# Substitutions in a minibinder against diadenosine tetraphosphate hydrolase

The target is a diadenosine tetraphosphate hydrolase from Pseudomonadota, or possibly one domain of it. Its binding site comprises a helix, several strands and the surrounding loops.

Target sequence: MDELRVFNNTHWTVTHRRDARYDGYLIISSEETASGLGGLSHEALASLGPVMKAVELLLTRAYAPYKVVFYKLGFSPGFNVHFHVAPVSEALLAEISNHPGYSDNPDGNDVIIFLSREYCERSLSADEKEKQLSAVRRLKDCFDQACPEPDLS

Starting minibinder, 88 residues: SEENEKILSTLIVEVGKGVSKEAIEEQLEKISYEDLKEILGMLKEKIKDLKEVELDDPDDQDFKKSFLQEERILKKLLEKAIEEKENQ

Backbone model:
């Protein structure tokens, strides 16, 4: 449970996606029960931008991706507000463009579907889980180094 | 095999993109009986894994429904192709 958590504040928790064998595939989850952005408290909304920025900077430092992709669906009712976030590497783009079923010039939709179909939606092997937990530890360390608390006590 | 994993992945994507059943059947006809059997076995395991995976996120449930539909359609096409080769 907590083994997948990278960081959190009062309003948001950032975890690695459990069934993702793609390092750095994170979920930003609201601690509030609102089903959409309009139902969140002012305080949660005020901290969302800083959290999204921290996640993008973290993934950029850790993976040097072509882009960090954010998406929010929320089609199904009865869940807290959350965002999917993934570092899109040049290697991933090459893999998609070489796949016969996808465009040789993949767009953001191609990336989202490809990650879900090929890197998610099945249980991880023991080796894949070990790699995932290693990635989480690395991300925790990167976050702690980038956001040290000044303490003058 | 790795080659058959790529064939399976491609066929699933084609089903999802609405490639006609007839076009997919033509592709399957060109695949050996032994390779079709391996691909079907891989697909059965993929369907089982998808049904059993622990999903924390309702958005993943929407993807799951779509992927199961594609995989079930392909499973029927593979089974038909294998049966046709067994009757030859």
């Amino acid at each position: 449970m907590d083994e997948l958590r990278v960081f959190n504040n009062t309003h948001w928790t950032v975890t690695h996606r459990r069934d993702a064998r793609y390092d750095g595939y994170l979920i930003i989850s609201s601690e509030e029960t609102a089903s959409g952005l309009g139902g969140l408290s002012h305080e949660a909304l005020a901290s969302l931008g800083p959290v999204m920025k921290a996640v993008e900077l973290l993934l950029t430092r850790a993976y040097a991706p072509y882009k960090v992709v954010f998406y929010k669906l929320g089609f199904s009712p009865g869940f807290n507000v959350h965002f999917h976030v993934a570092p899109v590497s040049e290697a991933l783009l090459a893999e998609i463009s070489n796949h016969p079923g996808y465009s040789d010039n993949p767009d953001g939709n191609d990336v989202i579907i490809f990650l879900s179909r090929e890197y998610c939606e099945r249980s991880l092997s023991a080796d894949e889980k070990e790699k995932q937990l290693s990635a989480v530890r690395r991300l925790k360390d990167c976050f702690d180094q980038a956001c040290p608390e000044p303490d003058l006590s | 095999s790795e080659e058959n994993e790529k064939i399976l992945s491609t066929l699933i994507v084609e089903v999802g993109k609405g490639v006609s059943k007839e076009a997919i059947e033509e592709q399957l006809e060109k695949i050996s009986y032994e390779d079709l059997k391996e691909i079907l076995g891989m697909l059965k395991e993929k369907i089982k894994d998808l049904k059993e995976v622990e999903l924390d996120d309702p958005d993943d449930q929407d993807f799951k429904k779509s992927f199961l539909q594609e995989e079930r359609i392909l499973k029927k096409l593979l089974e038909k192709a294998i049966e046709e080769k067994e009757n030859q």

Initially, the binder's first helix lies against target His99, Gly101 and Tyr102, while its fourth presents Phe63, Phe67 and Glu70 to the target helix bearing Ile113, Ser116 and Arg117. An acidic binder loop reaches target Arg17, Arg18, His82 and His84.

Each variant is compared with its parent, the best design at that stage. All structures and binding effects described here come from computation rather than measurement.

## Pro58Tyr

The Pro58Tyr variant is predicted to bind the target better and becomes the parent. Proline in this loop position rests on target Phe79, whereas tyrosine reaches Met1 and Ser29, and binder Asp60 now meets target Ser76 and Phe79. The benefit may reflect both the larger side chain and a reseated loop.

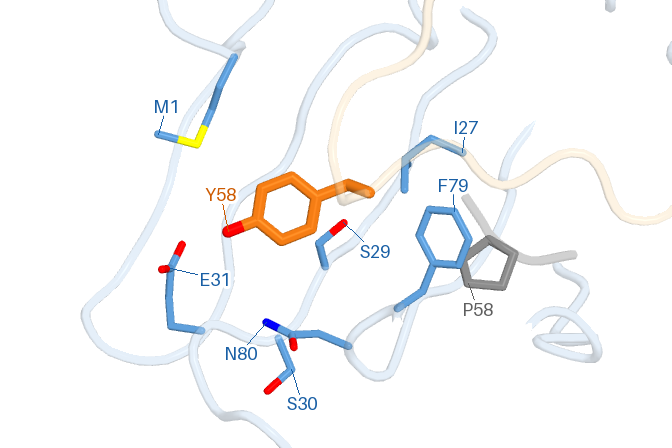
Pro58Tyr near target Met1, Ser29 and Phe79, with the old binder overlaid on the new pose (old side chain gray, new orange, target residues blue). Dashes in these pictures mark polar contacts in a single prediction; a bond that most other predictions lack is treated as absent in the text.

## Asp57Glu

The Asp57Glu variant should bind about as well as the parent, which is retained. The loop aspartate only grazes target Phe79, and the longer glutamate reaches Met1, a contact that apparently adds little.

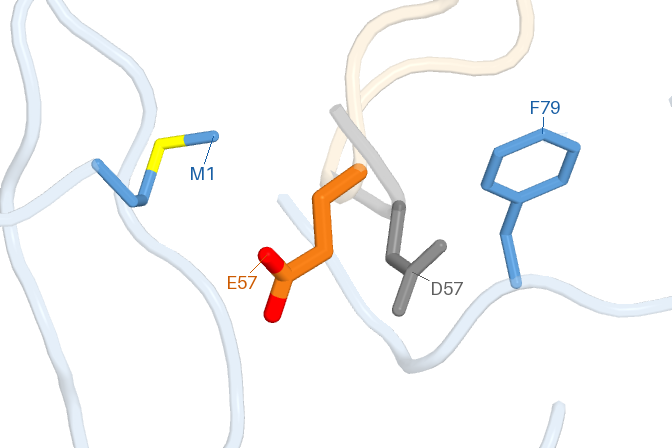
Asp57Glu with target Met1 and Phe79.

## Phe63Asn

For Phe63Asn, the prediction is poorer binding. In the parent, this fourth-helix phenylalanine nestles against target Leu73, Ile112, Ile113 and Ser116. The variant cannot be placed reliably, but a small polar amide probably covers this largely hydrophobic patch poorly.

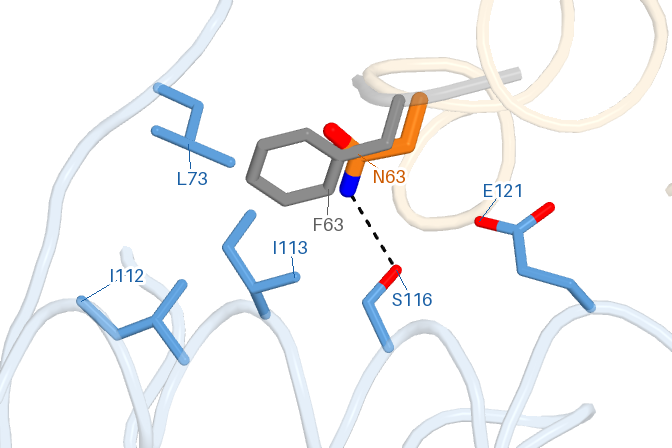
Phe63Asn with target Leu73, Ile112, Ile113 and Ser116.

## Lys6Met and Asp57Pro

Modeling suggests that, with Lys6Met and Asp57Pro, the binder gains affinity, and both are carried forward. In the first helix, Lys6 has no persistent partner, whereas methionine lies against target His99 and Pro100. Binder position 57 still only brushes target Phe79. New nonpolar packing or a stiffer loop could be responsible; this variant alone cannot separate them.

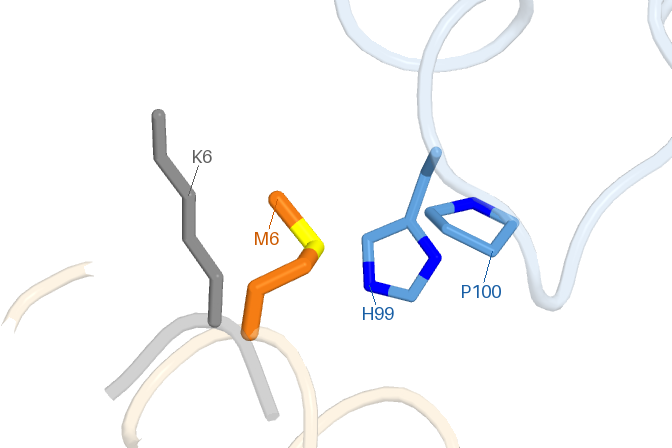
Lys6Met with target His99 and Pro100.

## Pro57Glu

Following Pro57Glu, the modeled complex is about equally stable, so proline stays. Either residue merely skims target Phe79. Since glutamate has now matched both aspartate and proline here, binder Met6 is the likelier source of the preceding gain.

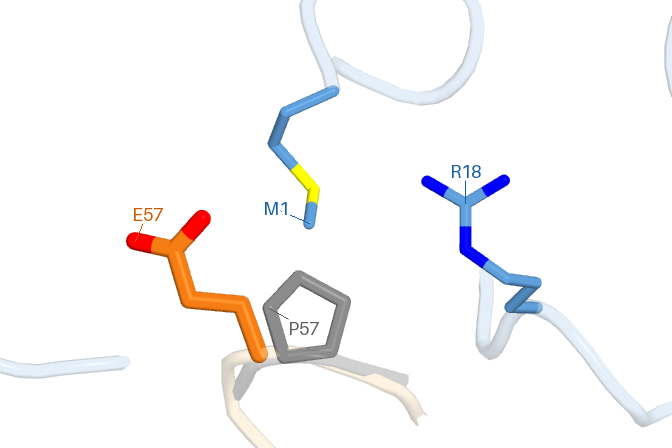
Pro57Glu with target Met1 and Arg18.

## Asp49Lys and Phe67Tyr

The variant with Asp49Lys and Phe67Tyr is predicted to bind about as well, and neither substitution is kept. Third-helix Lys49 preserves contact with target Arg122 and adds a backbone hydrogen bond to Ser123. Fourth-helix Tyr67 retains the ring's packing against target Ser116, Arg117 and Glu121 and hydrogen-bonds to Ser116. Losses elsewhere, including binder Phe63 against target Ile112, may offset these additions.

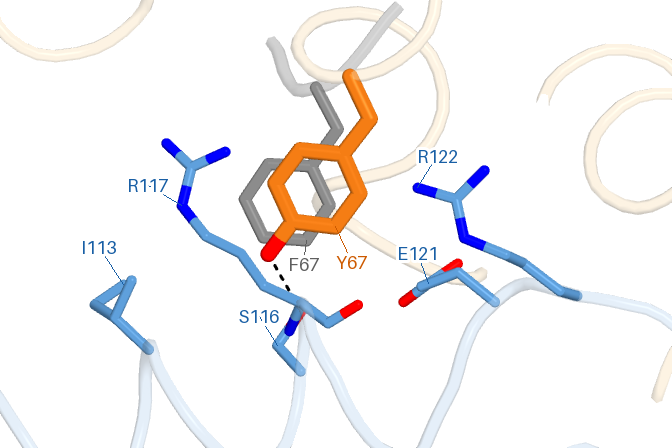
Phe67Tyr with target Ser116, Arg117 and Glu121.

## Glu54Trp

The Glu54Trp variant should bind far less tightly than the parent. The loop glutamate lies along target Arg18 and forms a salt bridge with it. No dependable arrangement emerges for the variant, plausibly because tryptophan removes the complementary charge while adding considerable bulk.

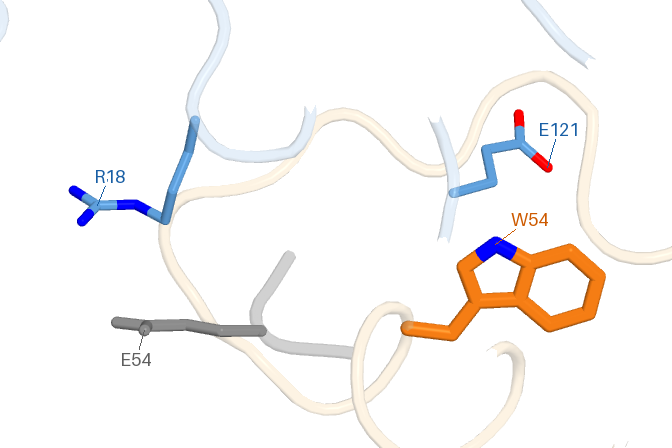
Glu54Trp overlaid on the parent's pose, with target Arg18 and Glu121.

## Leu55Asp

For Leu55Asp, the prediction is essentially unaffected binding, and the parent stands. Both side chains make only glancing contact with target Arg18, which may explain why this loop position accepts a change from hydrophobic to acidic.

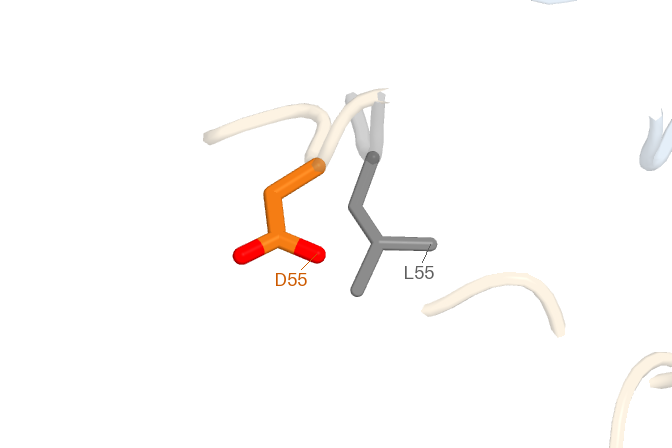
Leu55Asp, with no target residue near enough to draw.

## Glu70Asp

Modeling suggests that, with Glu70Asp, the binder suffers a large loss of affinity. Glu70 projects from the fourth helix into a salt bridge with target Arg117, and the variant has no trustworthy bound structure. Aspartate preserves the charge but is one methylene shorter, so reach probably matters; its lower helix propensity may also contribute.

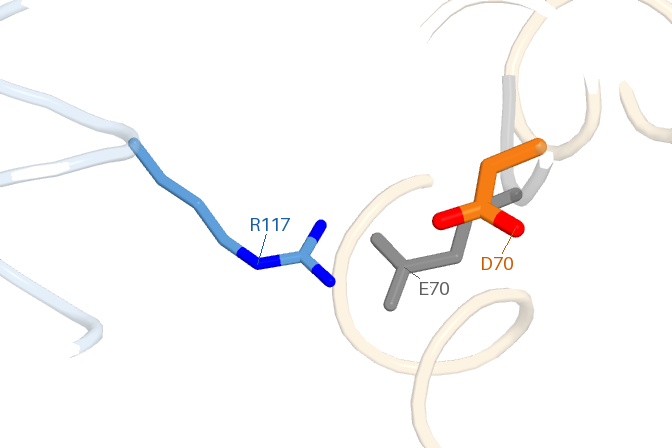
Glu70Asp with target Arg117.

## Asp59Pro

Following Asp59Pro, the modeled complex is less stable. The loop aspartate pairs with target Arg17, hydrogen-bonds to His84 and touches Ile27. Proline instead leans on target Phe79 and His82, while binder Asp56 loses its hold on target Arg18. Nonpolar contact seems a poor replacement for this polar network.

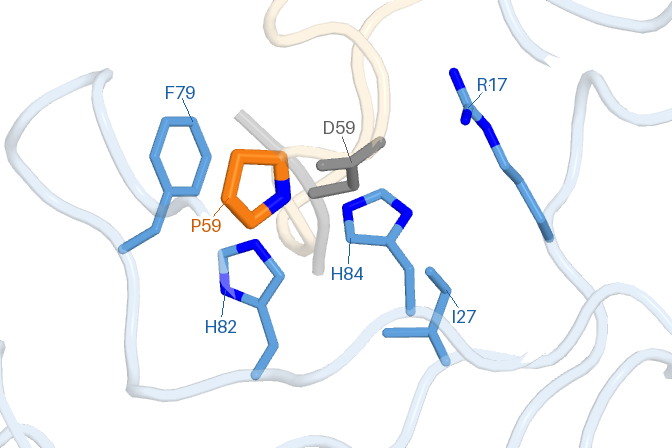
Asp59Pro with target Arg17, Phe79, His82 and His84.

## Glu54Asp

The Glu54Asp variant is predicted to bind about as well, leaving the parent unchanged. Aspartate keeps both the packing and the salt bridge with target Arg18. Unlike helical position 70, this binder loop position tolerates a shorter acid, suggesting that charge matters more than length here.

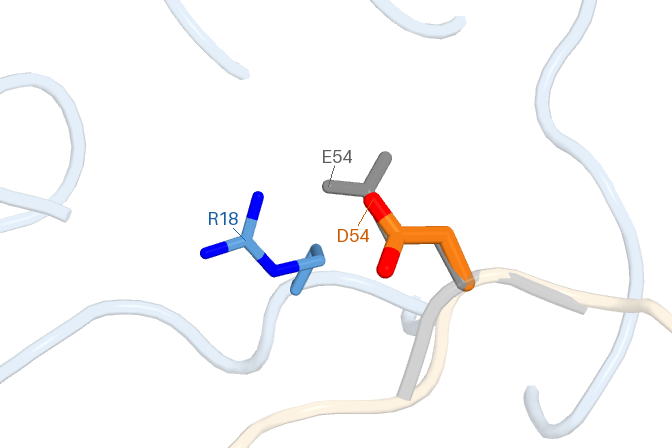
Glu54Asp with target Arg18.

## Val13Ile and Gln61Leu

The variant with Val13Ile and Gln61Leu should bind less tightly than the parent. First-helix Ile13 meets target Gly101, Tyr102 and Arg117, just as valine does. In the binder loop, Gln61 lightly touches target Arg17, Asp19 and Glu121, whereas leucine settles against Glu121. Crowding by isoleucine or a hydrophobic leucine among charges could be costly, but the contacts identify no clear cause.

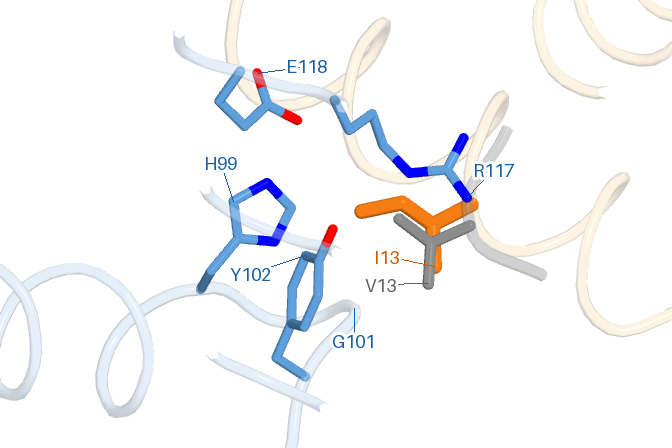
Val13Ile with target Gly101, Tyr102 and Arg117.

## Asp59Glu and Phe67Leu

For Asp59Glu with Phe67Leu, the prediction is poorer binding. Binder Glu59 keeps the salt bridge to target Arg17, but loses the His84 hydrogen bond and approaches the similarly charged Asp19. Binder Leu67 retains target Arg117 and Glu121 but no longer reaches Ser116. Either the longer acid or the missing ring could account for the decline.

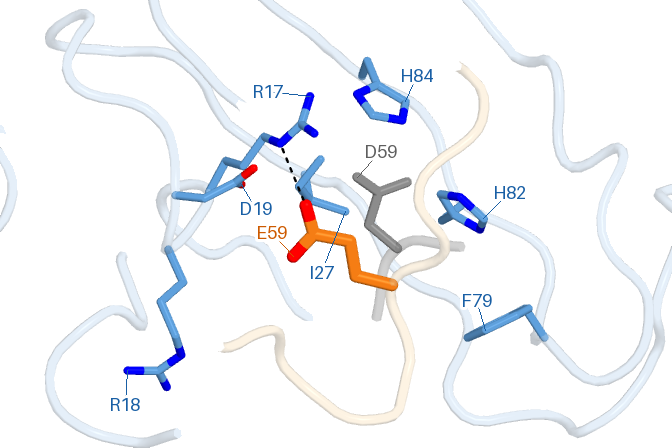
Asp59Glu with target Arg17, Asp19 and His84.

## Val53Lys and Glu71Arg

Modeling suggests that, with Val53Lys and Glu71Arg, the binder gains greatly in affinity, and this variant becomes the parent. Loop residue Lys53 preserves valine's packing against target Glu121 and Arg122, adding a salt bridge to Asp19 and a hydrogen bond to the Cys120 backbone, despite nearby Arg17. In the binder's fourth helix, Glu71 has no lasting contact, while Arg71 sits near the like charge of target Arg117. Lysine offers the more evident explanation, although neither substitution is tested alone.

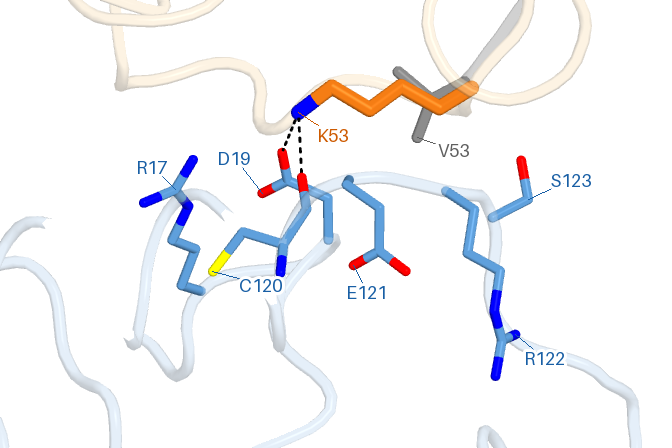
Val53Lys with target Arg17, Asp19, Cys120, Glu121 and Arg122.

## Pro57Asn and Phe67Trp

Following Pro57Asn and Phe67Trp, the modeled complex is far less stable. Binder position 57 remains peripheral. Trp67 extends phenylalanine's packing to target Ile113 and Glu121 and hydrogen-bonds to Ser116. However, binder Lys53 loses its bond to target Cys120, and binder Glu54 its salt bridge to target Arg18. The larger ring may displace the loop, though removing proline could also contribute.

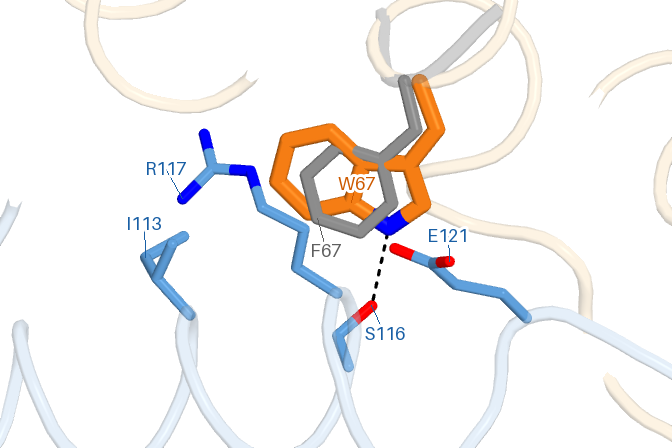
Phe67Trp with target Ile113, Ser116, Arg117 and Glu121.

## Lys17Pro and Pro57Ile

The variant with Lys17Pro and Pro57Ile should bind far less tightly than the parent. There, binder Lys17 hydrogen-bonds to the backbone of target Gly101, while binder Pro57 grazes target Arg18 and Phe79. The variant's placement is uncertain. Proline cannot donate that hydrogen bond and may distort the first helix, but an effect of isoleucine cannot be excluded.

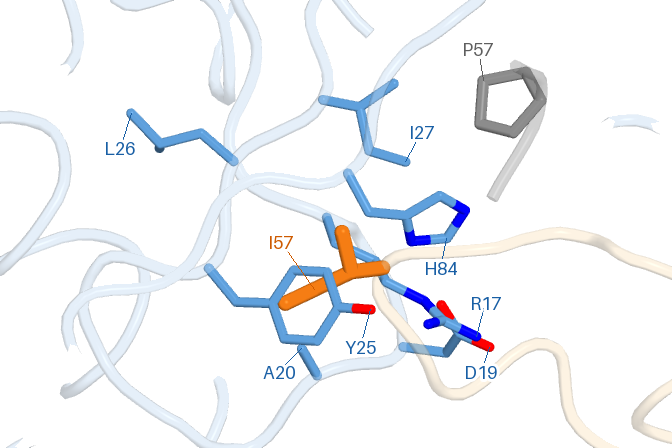
Pro57Ile overlaid on the parent's pose, with target Arg17, Asp19, Ile27 and His84.

## Asp59Tyr and Asp60Phe

For Asp59Tyr with Asp60Phe, the prediction is much poorer binding. Binder position 59 exchanges polar bonds to target Arg17, His82 and His84 for packing against Arg18 and Asp19. Binder position 60 gives up hydrogen bonds to the backbone of target Phe75 and Ser76, its ring instead meeting Arg17, Ile27, Phe79 and both histidines. Binder Glu54 also releases target Arg18. Together, the aromatic residues appear to rearrange the loop at the expense of its polar anchors.

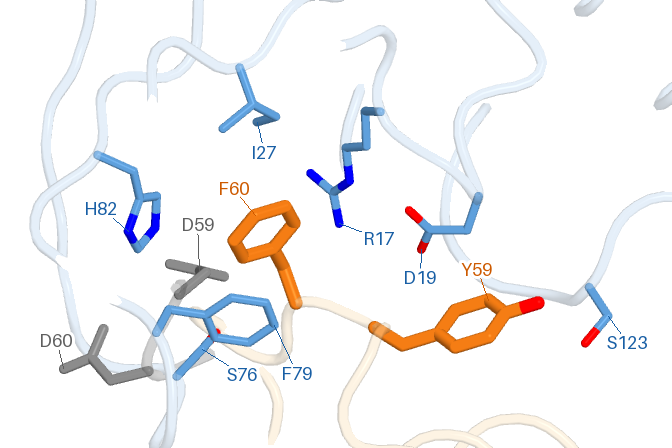
Asp59Tyr and Asp60Phe near target Arg17, Asp19, Ser76 and His82, with the old binder overlaid on the new pose.

## The resulting design and the target's preferences

The best design carries Lys6Met, Val53Lys, Asp57Pro, Pro58Tyr and Glu71Arg. It is predicted to bind far better than the starting design, with a confidently modeled interface.

Final sequence: SEENEMILSTLIVEVGKGVSKEAIEEQLEKISYEDLKEILGMLKEKIKDLKEKELDPYDDQDFKKSFLQERRILKKLLEKAIEEKENQ

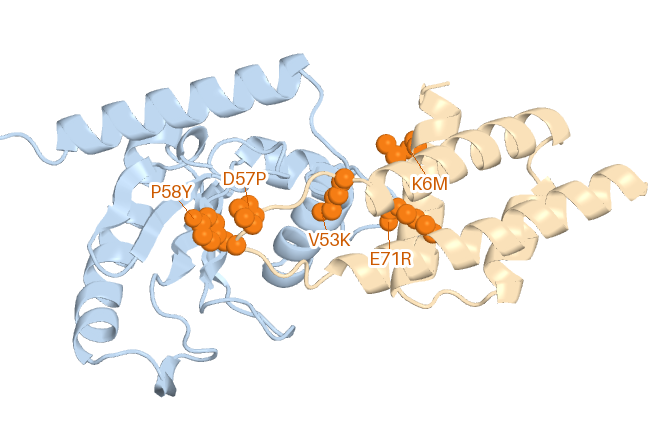
The final complex, with the target pale blue, the binder pale orange and side chains that differ from the start as orange spheres.

On the binder's fourth helix, the predictions favor a large hydrophobic residue at 63 against target Leu73, Ile112 and Ile113, phenylalanine or tyrosine at binder position 67, and a glutamate at 70 to reach target Arg117. On its first helix, they favor Met6 against target His99 and Pro100, with binder Val13 and Lys17 retained.

In the binder loop, they favor Tyr58 amid complementary polar groups: Lys53 toward target Asp19, either acid at 54 toward target Arg18, and aspartates at 59 and 60 toward target Arg17, the histidines and nearby backbone. Binder positions 55 and 57 tolerate acidic residues.

The predictions argue against asparagine at binder position 63, aspartate at 70, tryptophan at 54 and proline at 59. Paired substitutions also counsel caution over proline in the first helix, leucine or tryptophan at 67, Ile13 with Leu61, and longer or aromatic replacements for Asp59 and Asp60. Added packing appears unhelpful when it costs the loop its salt bridges and hydrogen bonds.